The target is a PIN domain-containing protein from the TACK group.

Target sequence: MKRGEKMKKELAGNMVFDASVIVELLSATKRGKIVKEKLKSGELFAFTTELDITEALYILCRKIGFNNALTKINALKRSGYIEIFEISPLIETAALYKCSRAIALSDCFTLSLAKYLSSPALFAHKEEELLREMEKEPFDVEILFLDELV

Starting binder sequence: MDPKSILIILKYLLRRLERRGDEDQPEFFIKYIKFQKDNIGKYSVEEVEELIEVVEELEKELKKRRNEELRKILKEIKEFLEVVEEVYEKR

Backbone model:
């Protein structure tokens, strides 16, 4: 690889999905379809937390009703494309993020898992709260945005 | 390839198998381990030793299972360990 010292990050490797990415995937948006293709190719491995799943379920419920949302979430669980991590080993690090940062608790768990796995956290879009915290002080995990990768 | 990430994920698999038994669904791990075999990283002596210990515990747990898909994990994990050991010995 010879394009200088830093390569632009690609949608590949281990990534921790924020709920917003799961919603894109399950809603089959343009970017969600690209995520699905990368998961199918076997070069992208998705991890997420039980809280991110809960949030994705709630967001989908408001769009397509609870039974349809639950069907999609259950299909994702069985697909082998994503691993849903238990939150208990993530508590202390998530609390540290919440103590010092003005972001949602679920995002603190997303970042805690990213730190636990030494892997990037992937969010669908740059949200104002997260950007403000990143500008104030960089996080100790890599944060990527789907709308900048595809 | 980060050996630390692989070890964390395999230890997580062990805990999950202990909890879920034959109801565990291994598809993610089969894909993950196959990919790691093709993308072997650099392992220290300590990491190889720890990997062997985790794989031995996974073997014990997986041999208790009647689910054929779970036995596929054992095959993939053993093949992965063989590749790691071979690469380590050539150093």
């Amino acid at each position: 690889m010879k394009r200088g010292e830093k390569m632009k990050k690609e949608l590949a490797g281990n990534m921790v999905f924020d709920a917003s990415v799961i919603v894109e995937l399950l809603s089959a948006t343009k970017r969600g379809k690209i995520v699905k293709e990368k998961l199918k190719s076997g070069e992208l491995f998705a991890f997420t937390t039980e809280l991110d799943i809960t949030e994705a379920l709630y967001i989908l419920c408001r769009k397509i009703g609870f039974n349809n949302a639950l069907t999609k979430i259950n299909a994702l669980k069985r697909s082998g494309y994503i691993e849903i991590f238990e939150i208990s080993p993530l508590i202390e690090t998530a609390a540290l993020y919440k103590c010092s940062r003005a972001i949602a608790l679920s995002d603190c768990f997303t970042l805690s898992l990213a730190k636990y796995l030494s892997s990037p956290a992937l969010f669908a879009h740059k949200e104002e709260e997260l950007l403000r915290e990143m500008e104030k002080e960089p996080f100790d995990v890599e944060i990527l945005f789907l709308d900048e990768l595809v | 390839m980060d050996p630390k990430s692989i070890l964390i994920i395999l230890k997580y698999l062990l805990r999950r198998l202990e909890r879920r038994g034959d109801e565990d669904q291994p598809e993610f791990f089969i894909k993950y381990i196959k990919f790691q075999k093709d993308n072997i990283g650099k392992y220290s002596v300590e990491e190889v030793e720890e990997l062997i210990e985790v794989v031995e515990e996974l073997e014990k747990e997986l041999k208790k299972r009647r689910n054929e898909e779970l036995r596929k994990i054992l095959k993939e994990i053993k093949e992965f360990l063989e590749v790691v050991e071979e690469v380590y010995e050539k150093r």

All the structures and binding changes described here are computed predictions, not experimental observations.

## Design 1: R16K

Arg16, in the binder's first helix, forms a salt bridge with target Glu83. Does the R16K variant hold the target more tightly? Seemingly yes, by prediction, and it becomes the current lead. Lys16 keeps the bridge, while binder Ser5 loses a hydrogen bond to the backbone of target Leu117. Lysine may fit this site better, though the contacts do not explain the gain.

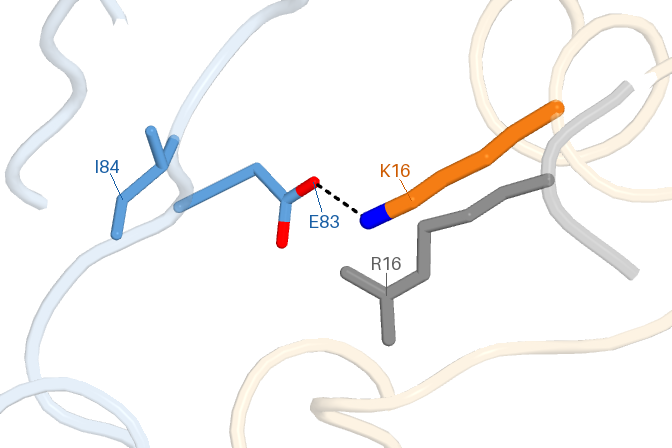
R16K is shown with target Glu83 and Ile84, with the old side chain gray, the new one orange and target residues blue. In every panel, a dashed line is a polar contact in that particular model; the text follows the consensus of the predictions, so the two can differ.

## Design 2: F29N

Phe29, in the binder's second helix, rests against target Glu83. Is predicted binding stronger or weaker with F29N? Much weaker, so the change is dropped. The model can no longer place the binder reliably. Losing one contact seems too little to account for that, so the ring may also support the binder's own structure in a way that small, polar asparagine cannot.

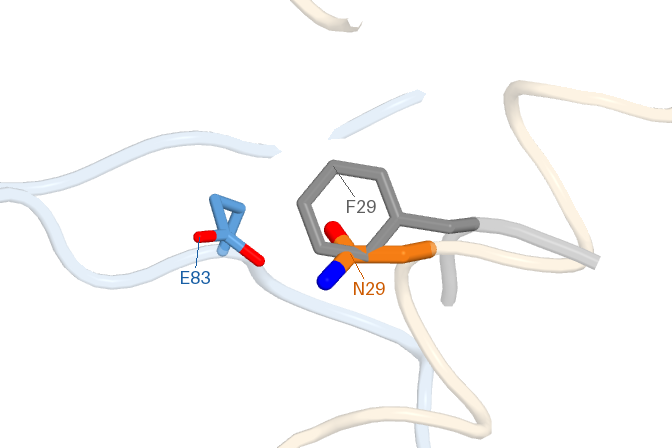
F29N is shown with target Glu83.

## Design 3: S5N+R20G

In the binder's first helix, Ser5 hydrogen-bonds to target Asn14, and Arg20 pairs with target Glu86. True or false: S5N+R20G changes predicted binding very little. True, and the current lead stays. Asn5 only grazes the target, and Gly20 makes no lasting contact. New hydrogen bonds from binder Tyr12 and Gln25 to the target's backbone may offset these losses.

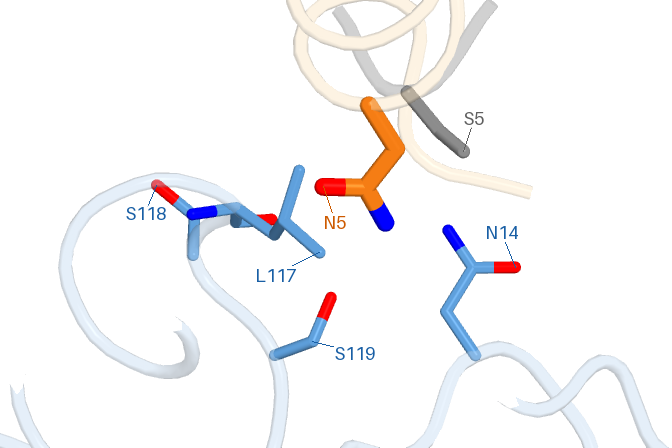
S5N is shown with target Asn14, Leu117, Ser118 and Ser119.

## Design 4: P3F+F35Y

Binder Pro3 has no stable contact with the target, while Phe35, in the second helix, lies against target Gly42 and Phe45. Does P3F+F35Y tighten the predicted grip? Seemingly yes, and both changes carry forward. Phe3 also stays clear of the target, Tyr35 keeps an aromatic ring against target Phe45, and binder Met1 gains contact with target Asn14. A rearranged start to the chain might help, but neither change can be credited alone.

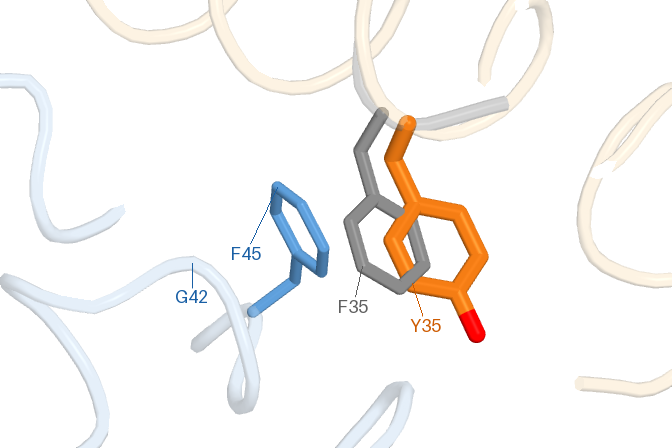
F35Y is shown with target Gly42 and Phe45.

## Design 5: Y12F+L13F

In the binder's first helix, Tyr12 touches target Glu83 and Phe85 and hydrogen-bonds to the backbone of Ile84. Its neighbor Leu13 also touches target Glu83. Is Y12F+L13F expected to bind more strongly or more weakly? Neither; it is about equal, and is not kept. Both phenylalanines preserve the side-chain contacts. The hydrogen bond disappears with the hydroxyl, suggesting that the ring does most of the work at position 12 here.

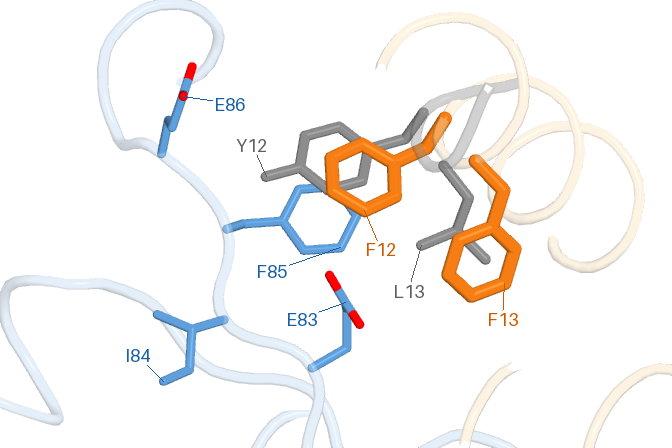
Y12F+L13F is shown with target Glu83, Ile84, Phe85 and Glu86.

## Design 6: I9F+R19M

Binder Ile9 sits against Phe47 on a target strand, and binder Arg19 forms a salt bridge with Glu86 in a target loop. True or false: I9F+R19M leaves modelled binding nearly unchanged. False; it deteriorates sharply, and the pair is discarded. Phe9 reaches target Phe47, Glu83 and Phe85, but neutral Met19 loses its hold. The missing charge pair, crowding by the larger ring, or both could be responsible.

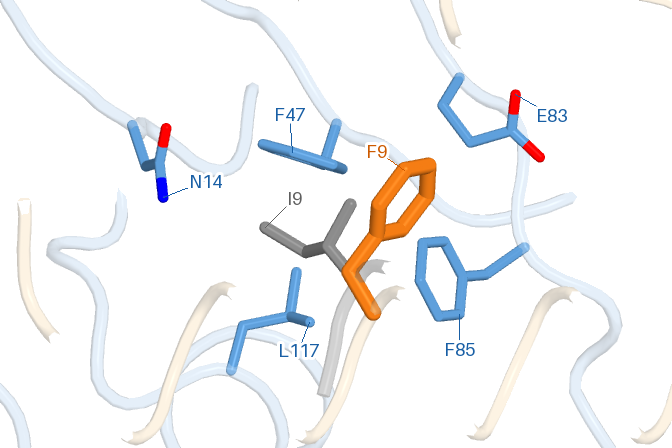
I9F is shown with target Asn14, Phe47, Glu83, Phe85 and Leu117.

## Design 7: I9L+F28Q

Binder Ile9 touches target Phe47. Phe28, in the binder's second helix, spreads across target Phe45, Phe47, Gly80, Ile82 and Glu83. Does the I9L+F28Q variant hold on more tightly? Seemingly not; its predicted grip loosens greatly, and the current lead stands. No trustworthy bound arrangement emerges. Putting polar glutamine on an aromatic patch is the likelier cause, although leucine's different branching may contribute.

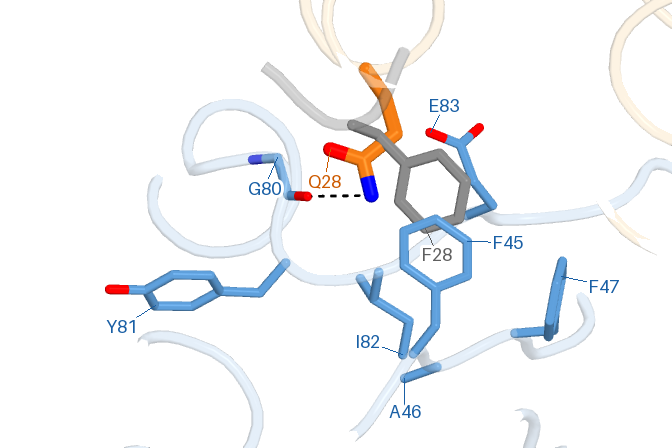
F28Q is shown with target Phe45, Ala46, Phe47, Gly80, Tyr81, Ile82 and Glu83.

## Design 8: K31R+Y35R

In the binder's second helix, Lys31 only brushes the target around Leu39 and Tyr81, and Tyr35 leans on target Phe45. Which word fits predicted binding for K31R+Y35R, stronger or weaker? Neither; it is about equal, so nothing is adopted. Arg31 hydrogen-bonds to the backbone of target Leu39 and touches Gly80 and Tyr81. Arg35 bonds to the backbone of target Gly42 and still covers Phe45. These gains may be balanced by binder Tyr32 losing its hydrogen bond to target Asn14.

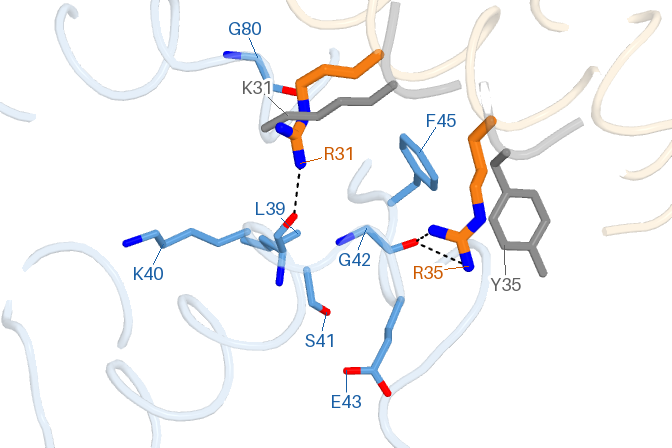
K31R+Y35R is shown with target Leu39, Lys40, Ser41, Gly42, Glu43, Phe45 and Gly80.

## Design 9: D2Y+Y32M

Asp2, in the binder's opening loop, grazes target Ser118. Tyr32, in the second helix, hydrogen-bonds to target Asn14 and touches Phe45. True or false: D2Y+Y32M hardly affects computed binding. False; it weakens, and the changes are set aside. Tyr2 meets target Ser119 and Pro120 and bonds to Glu142, but Met32 retains only target Phe45, and binder Met1 loses its contacts. The losses around target Asn14 plausibly outweigh the additions.

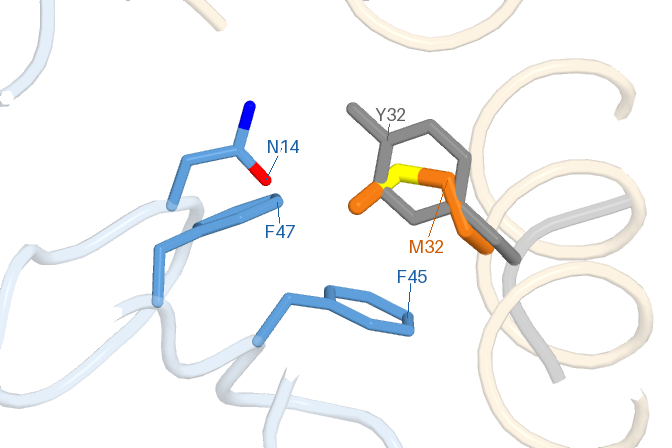
Y32M is shown with target Asn14, Phe45 and Phe47.

## Design 10: Q25Y+K31W

Gln25, in the loop between the binder's first two helices, touches target Arg78, while binder Lys31 makes only glancing contacts. Is Q25Y+K31W predicted to grip more tightly? Seemingly not; its grip loosens considerably, and it is rejected. Tyr25 finds no consistent partner, and Trp31 just skims target Lys40 and Phe45. Bulky rings may fit poorly here, but the contacts say little about why the drop is so large.

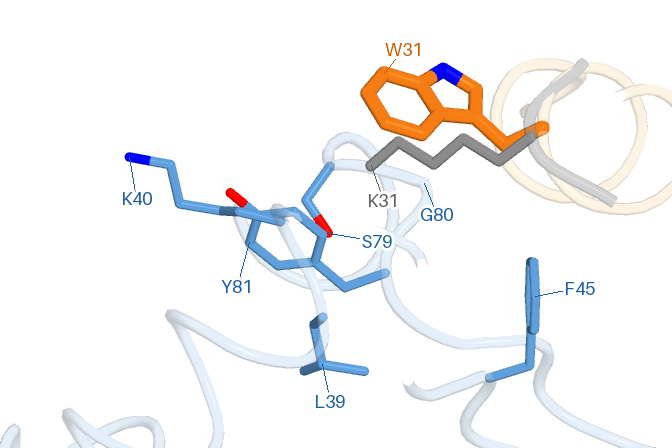
K31W is shown with target Leu39, Lys40, Phe45, Ser79, Gly80 and Tyr81.

## Design 11: I8N+Q36V

Ile8, in the binder's first helix, rests on target Tyr116, while Gln36, in the second, has no regular target contact. Is modelled binding stronger or weaker with I8N+Q36V? Stronger, and this becomes the current lead. Asn8 hydrogen-bonds to the backbone of target Tyr116 and touches Leu117, while Val36 stays off the target. An amide suits the backbone oxygens exposed where a target helix ends, which may explain the gain, though an indirect effect of Val36 remains possible.

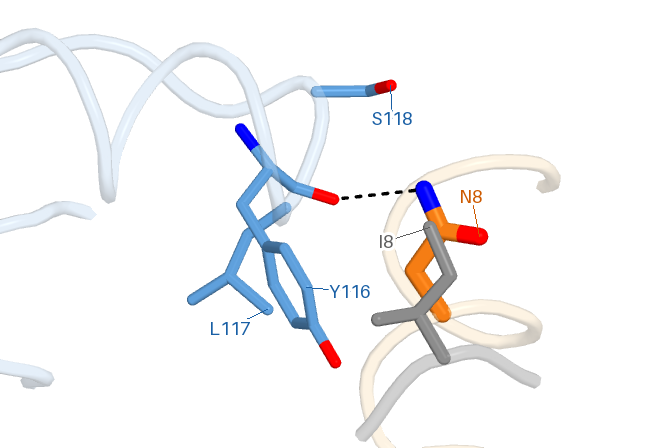
I8N is shown with target Tyr116, Leu117 and Ser118.

## Design 12: I6E

Ile6, early in the binder's first helix, lies just within reach of target Asn14. True or false: I6E makes little difference to predicted binding. False; binding deteriorates, so isoleucine stays. Glu6 gains a hydrogen bond to target Asn14, but binder Met1 loses contact with target Asn14 and Phase45's ring. One polar bond may not repay the cost of displacing methionine and partly burying a charge.

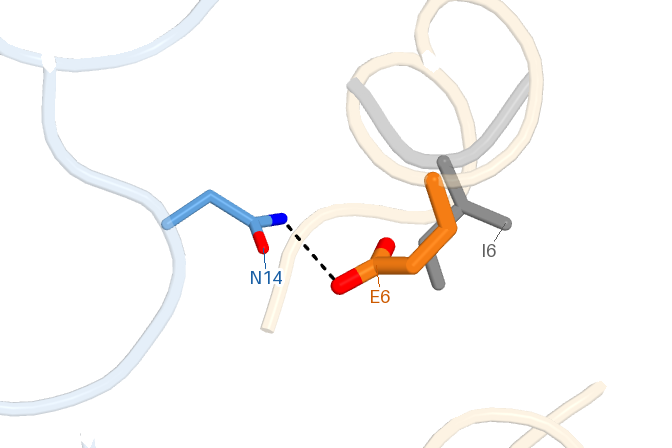
I6E is shown with target Asn14.

## Design 13: K4E

Binder Lys4 lies against Ser118 in a target loop. Does the K4E variant hold on more tightly? Seemingly not; its computed grip stays similar, and lysine is retained. Glu4 touches the same serine. Since the partner is neutral and reversing the charge has so little effect, charge is probably unimportant at this position.

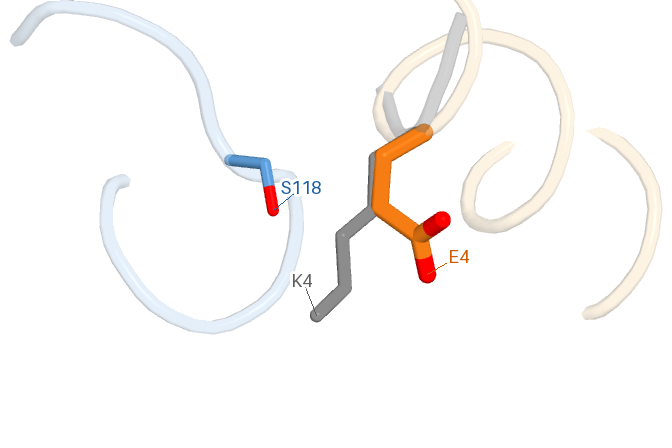
K4E is shown with target Ser118.

## Design 14: K16I

Binder Lys16 forms a salt bridge with target Glu83. Should K16I be expected to bind more strongly or more weakly? More weakly, and the current lead remains. Ile16 hardly reaches the glutamate. Binder Arg20 switches from target Glu86 to Glu83, apparently without making up the loss. With both arginine and lysine able to form the bridge, position 16 seems to call for a long, positive side chain, lysine preferably.

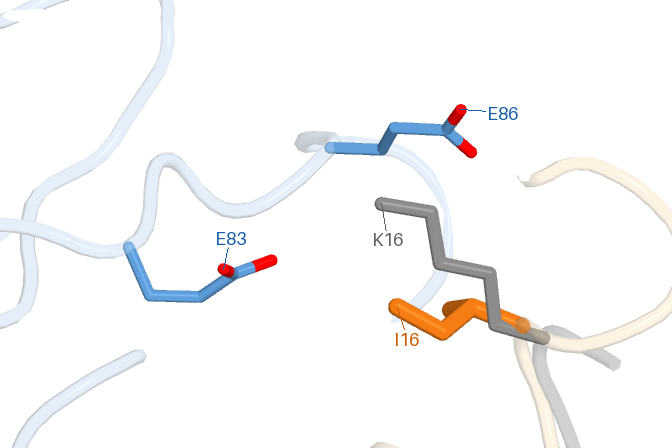
K16I is shown with target Glu83 and Glu86.

## Design 15: K4E+I9V

Binder Lys4 touches target Ser118, and binder Ile9 nestles against target Phe47 and Leu117. True or false: K4E+I9V changes modelled binding very little. True, and the pair is not carried forward. Glu4 keeps its contact, while the shorter Val9 retains only target Phe47. Because K4E alone also makes little difference, valine appears to be an adequate substitute on this hydrophobic patch.

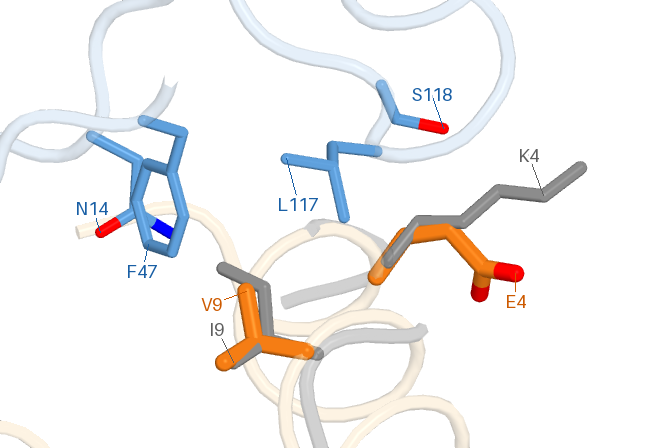
K4E+I9V is shown with target Asn14, Phe47, Leu117 and Ser118.

## Design 16: I9V+Q25S

Binder Ile9 contacts target Phe47 and Leu117. In the binder's loop, Gln25 touches target Lys77 and Glu83 and hydrogen-bonds to the backbone of Lys77. Does I9V+Q25S tighten the predicted hold? Seemingly yes, and both changes join the current lead. Val9 keeps both partners, Ser25 makes only faint contact, and binder Tyr12 now reaches target Pro89 and Leu113. A smaller loop residue may let the first helix settle better. The earlier result with I9V points toward Q25S, though the two changes could act together.

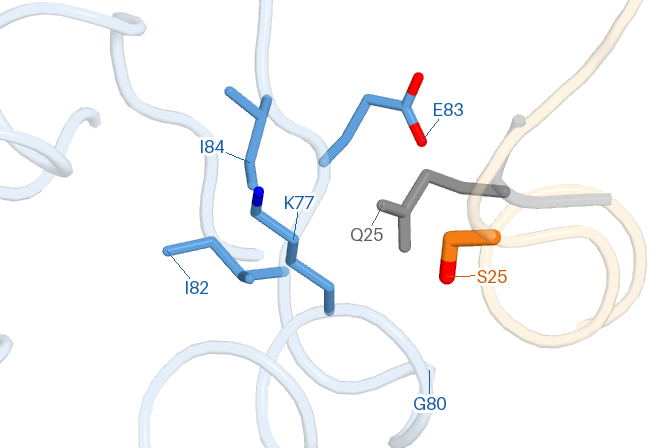
Q25S is shown with target Lys77, Gly80, Ile82, Glu83 and Ile84.

## Design 17: Y12H+R19K

Binder Tyr12 sits among target Phe85, Pro89, Leu90, Leu113, Tyr116 and Leu117, and bonds to the backbone of Glu86. Binder Arg19 pairs with target Glu86 and hydrogen-bonds to Ser88. Is predicted binding stronger or weaker with Y12H+R19K? Weaker, so neither change stays. His12 bonds to target Glu83 but keeps only Phe85 of the hydrophobic cluster. Lys19 preserves the salt bridge and loses the bond to target Ser88. The smaller, more polar ring probably fills the pocket poorly, though lysine may share the blame.

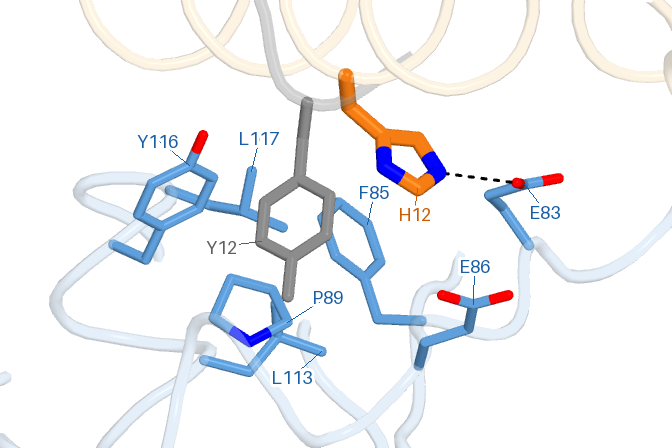
Y12H is shown with target Glu83, Phe85, Glu86, Pro89, Leu113, Tyr116 and Leu117.

## Design 18: Y12H+L13A

Binder Tyr12 occupies that same pocket, and binder Leu13 covers target Glu83 and Phe85. True or false: Y12H+L13A has little effect on computed binding. False; it falls steeply, and the current lead is kept. His12 again shifts toward target Glu83, Ala13 has no lasting contact, and binder Ser5 and Asn8 lose contacts near target Ser118. Shrinking two neighboring side chains likely leaves target Phe85 poorly covered and loosens the helix.

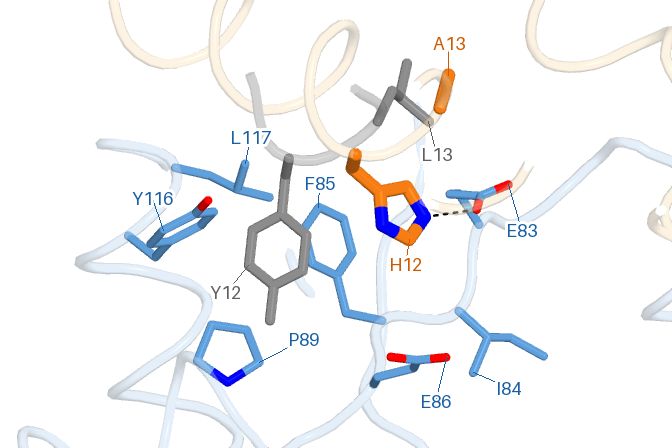
Y12H+L13A is shown with target Glu83, Ile84, Phe85, Glu86, Pro89, Tyr116 and Leu117.

## What this target wants

The best design overall is design 16, which carries P3F+I8N+I9V+R16K+Q25S+F35Y+Q36V. It is predicted to bind far more strongly than the starting binder, with a confidently modelled interface.

Final binder sequence: MDFKSILNVLKYLLRKLERRGDEDSPEFFIKYIKYVKDNIGKYSVEEVEELIEVVEELEKELKKRRNEELRKILKEIKEFLEVVEEVYEKR

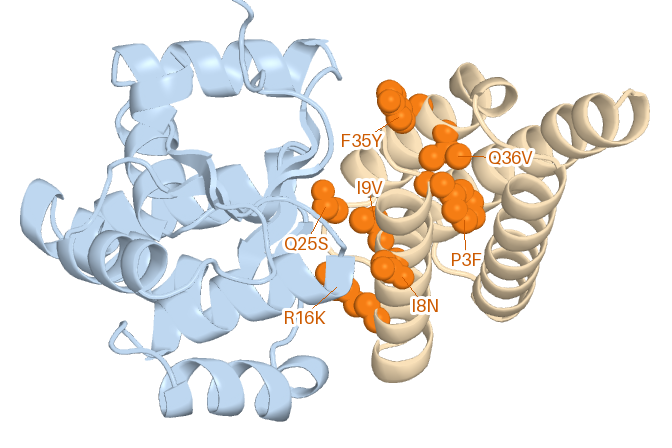
The final complex is shown with the target pale blue, the binder pale orange and the side chains that differ from the start as orange spheres.

The predictions favor two binder helices covering the target's hydrophobic strands, flanked by polar contacts. On the first helix, they favor a large aromatic ring at position 12 beside target Phe85, supported by a sizable hydrophobic residue at 13. Position 9 suits compact valine or isoleucine against target Phe47. Positive side chains, Lys16 and Arg19, answer target Glu83 and Glu86, while Asn8 offers a hydrogen bond to the backbone of target Tyr116.

On the second helix, the predictions favor Phe28 over target Phe45 and Phe47, Tyr32 between target Asn14 and Phe45, and phenylalanine at 29, perhaps for structural support. The binder's loop does well with small serine at 25, and positions 4 and 35 appear more forgiving.

Changes made alone argue against asparagine at binder position 29, glutamate at 6 and isoleucine at 16. Paired changes, less decisively, argue against histidine at 12, removing the charge at 19, giving up the rings at 28 or 32, and adding bulky rings at 9, 25 or 31. Extra contacts do not by themselves improve predicted binding, especially when they come at the expense of the central aromatic contacts or salt bridges.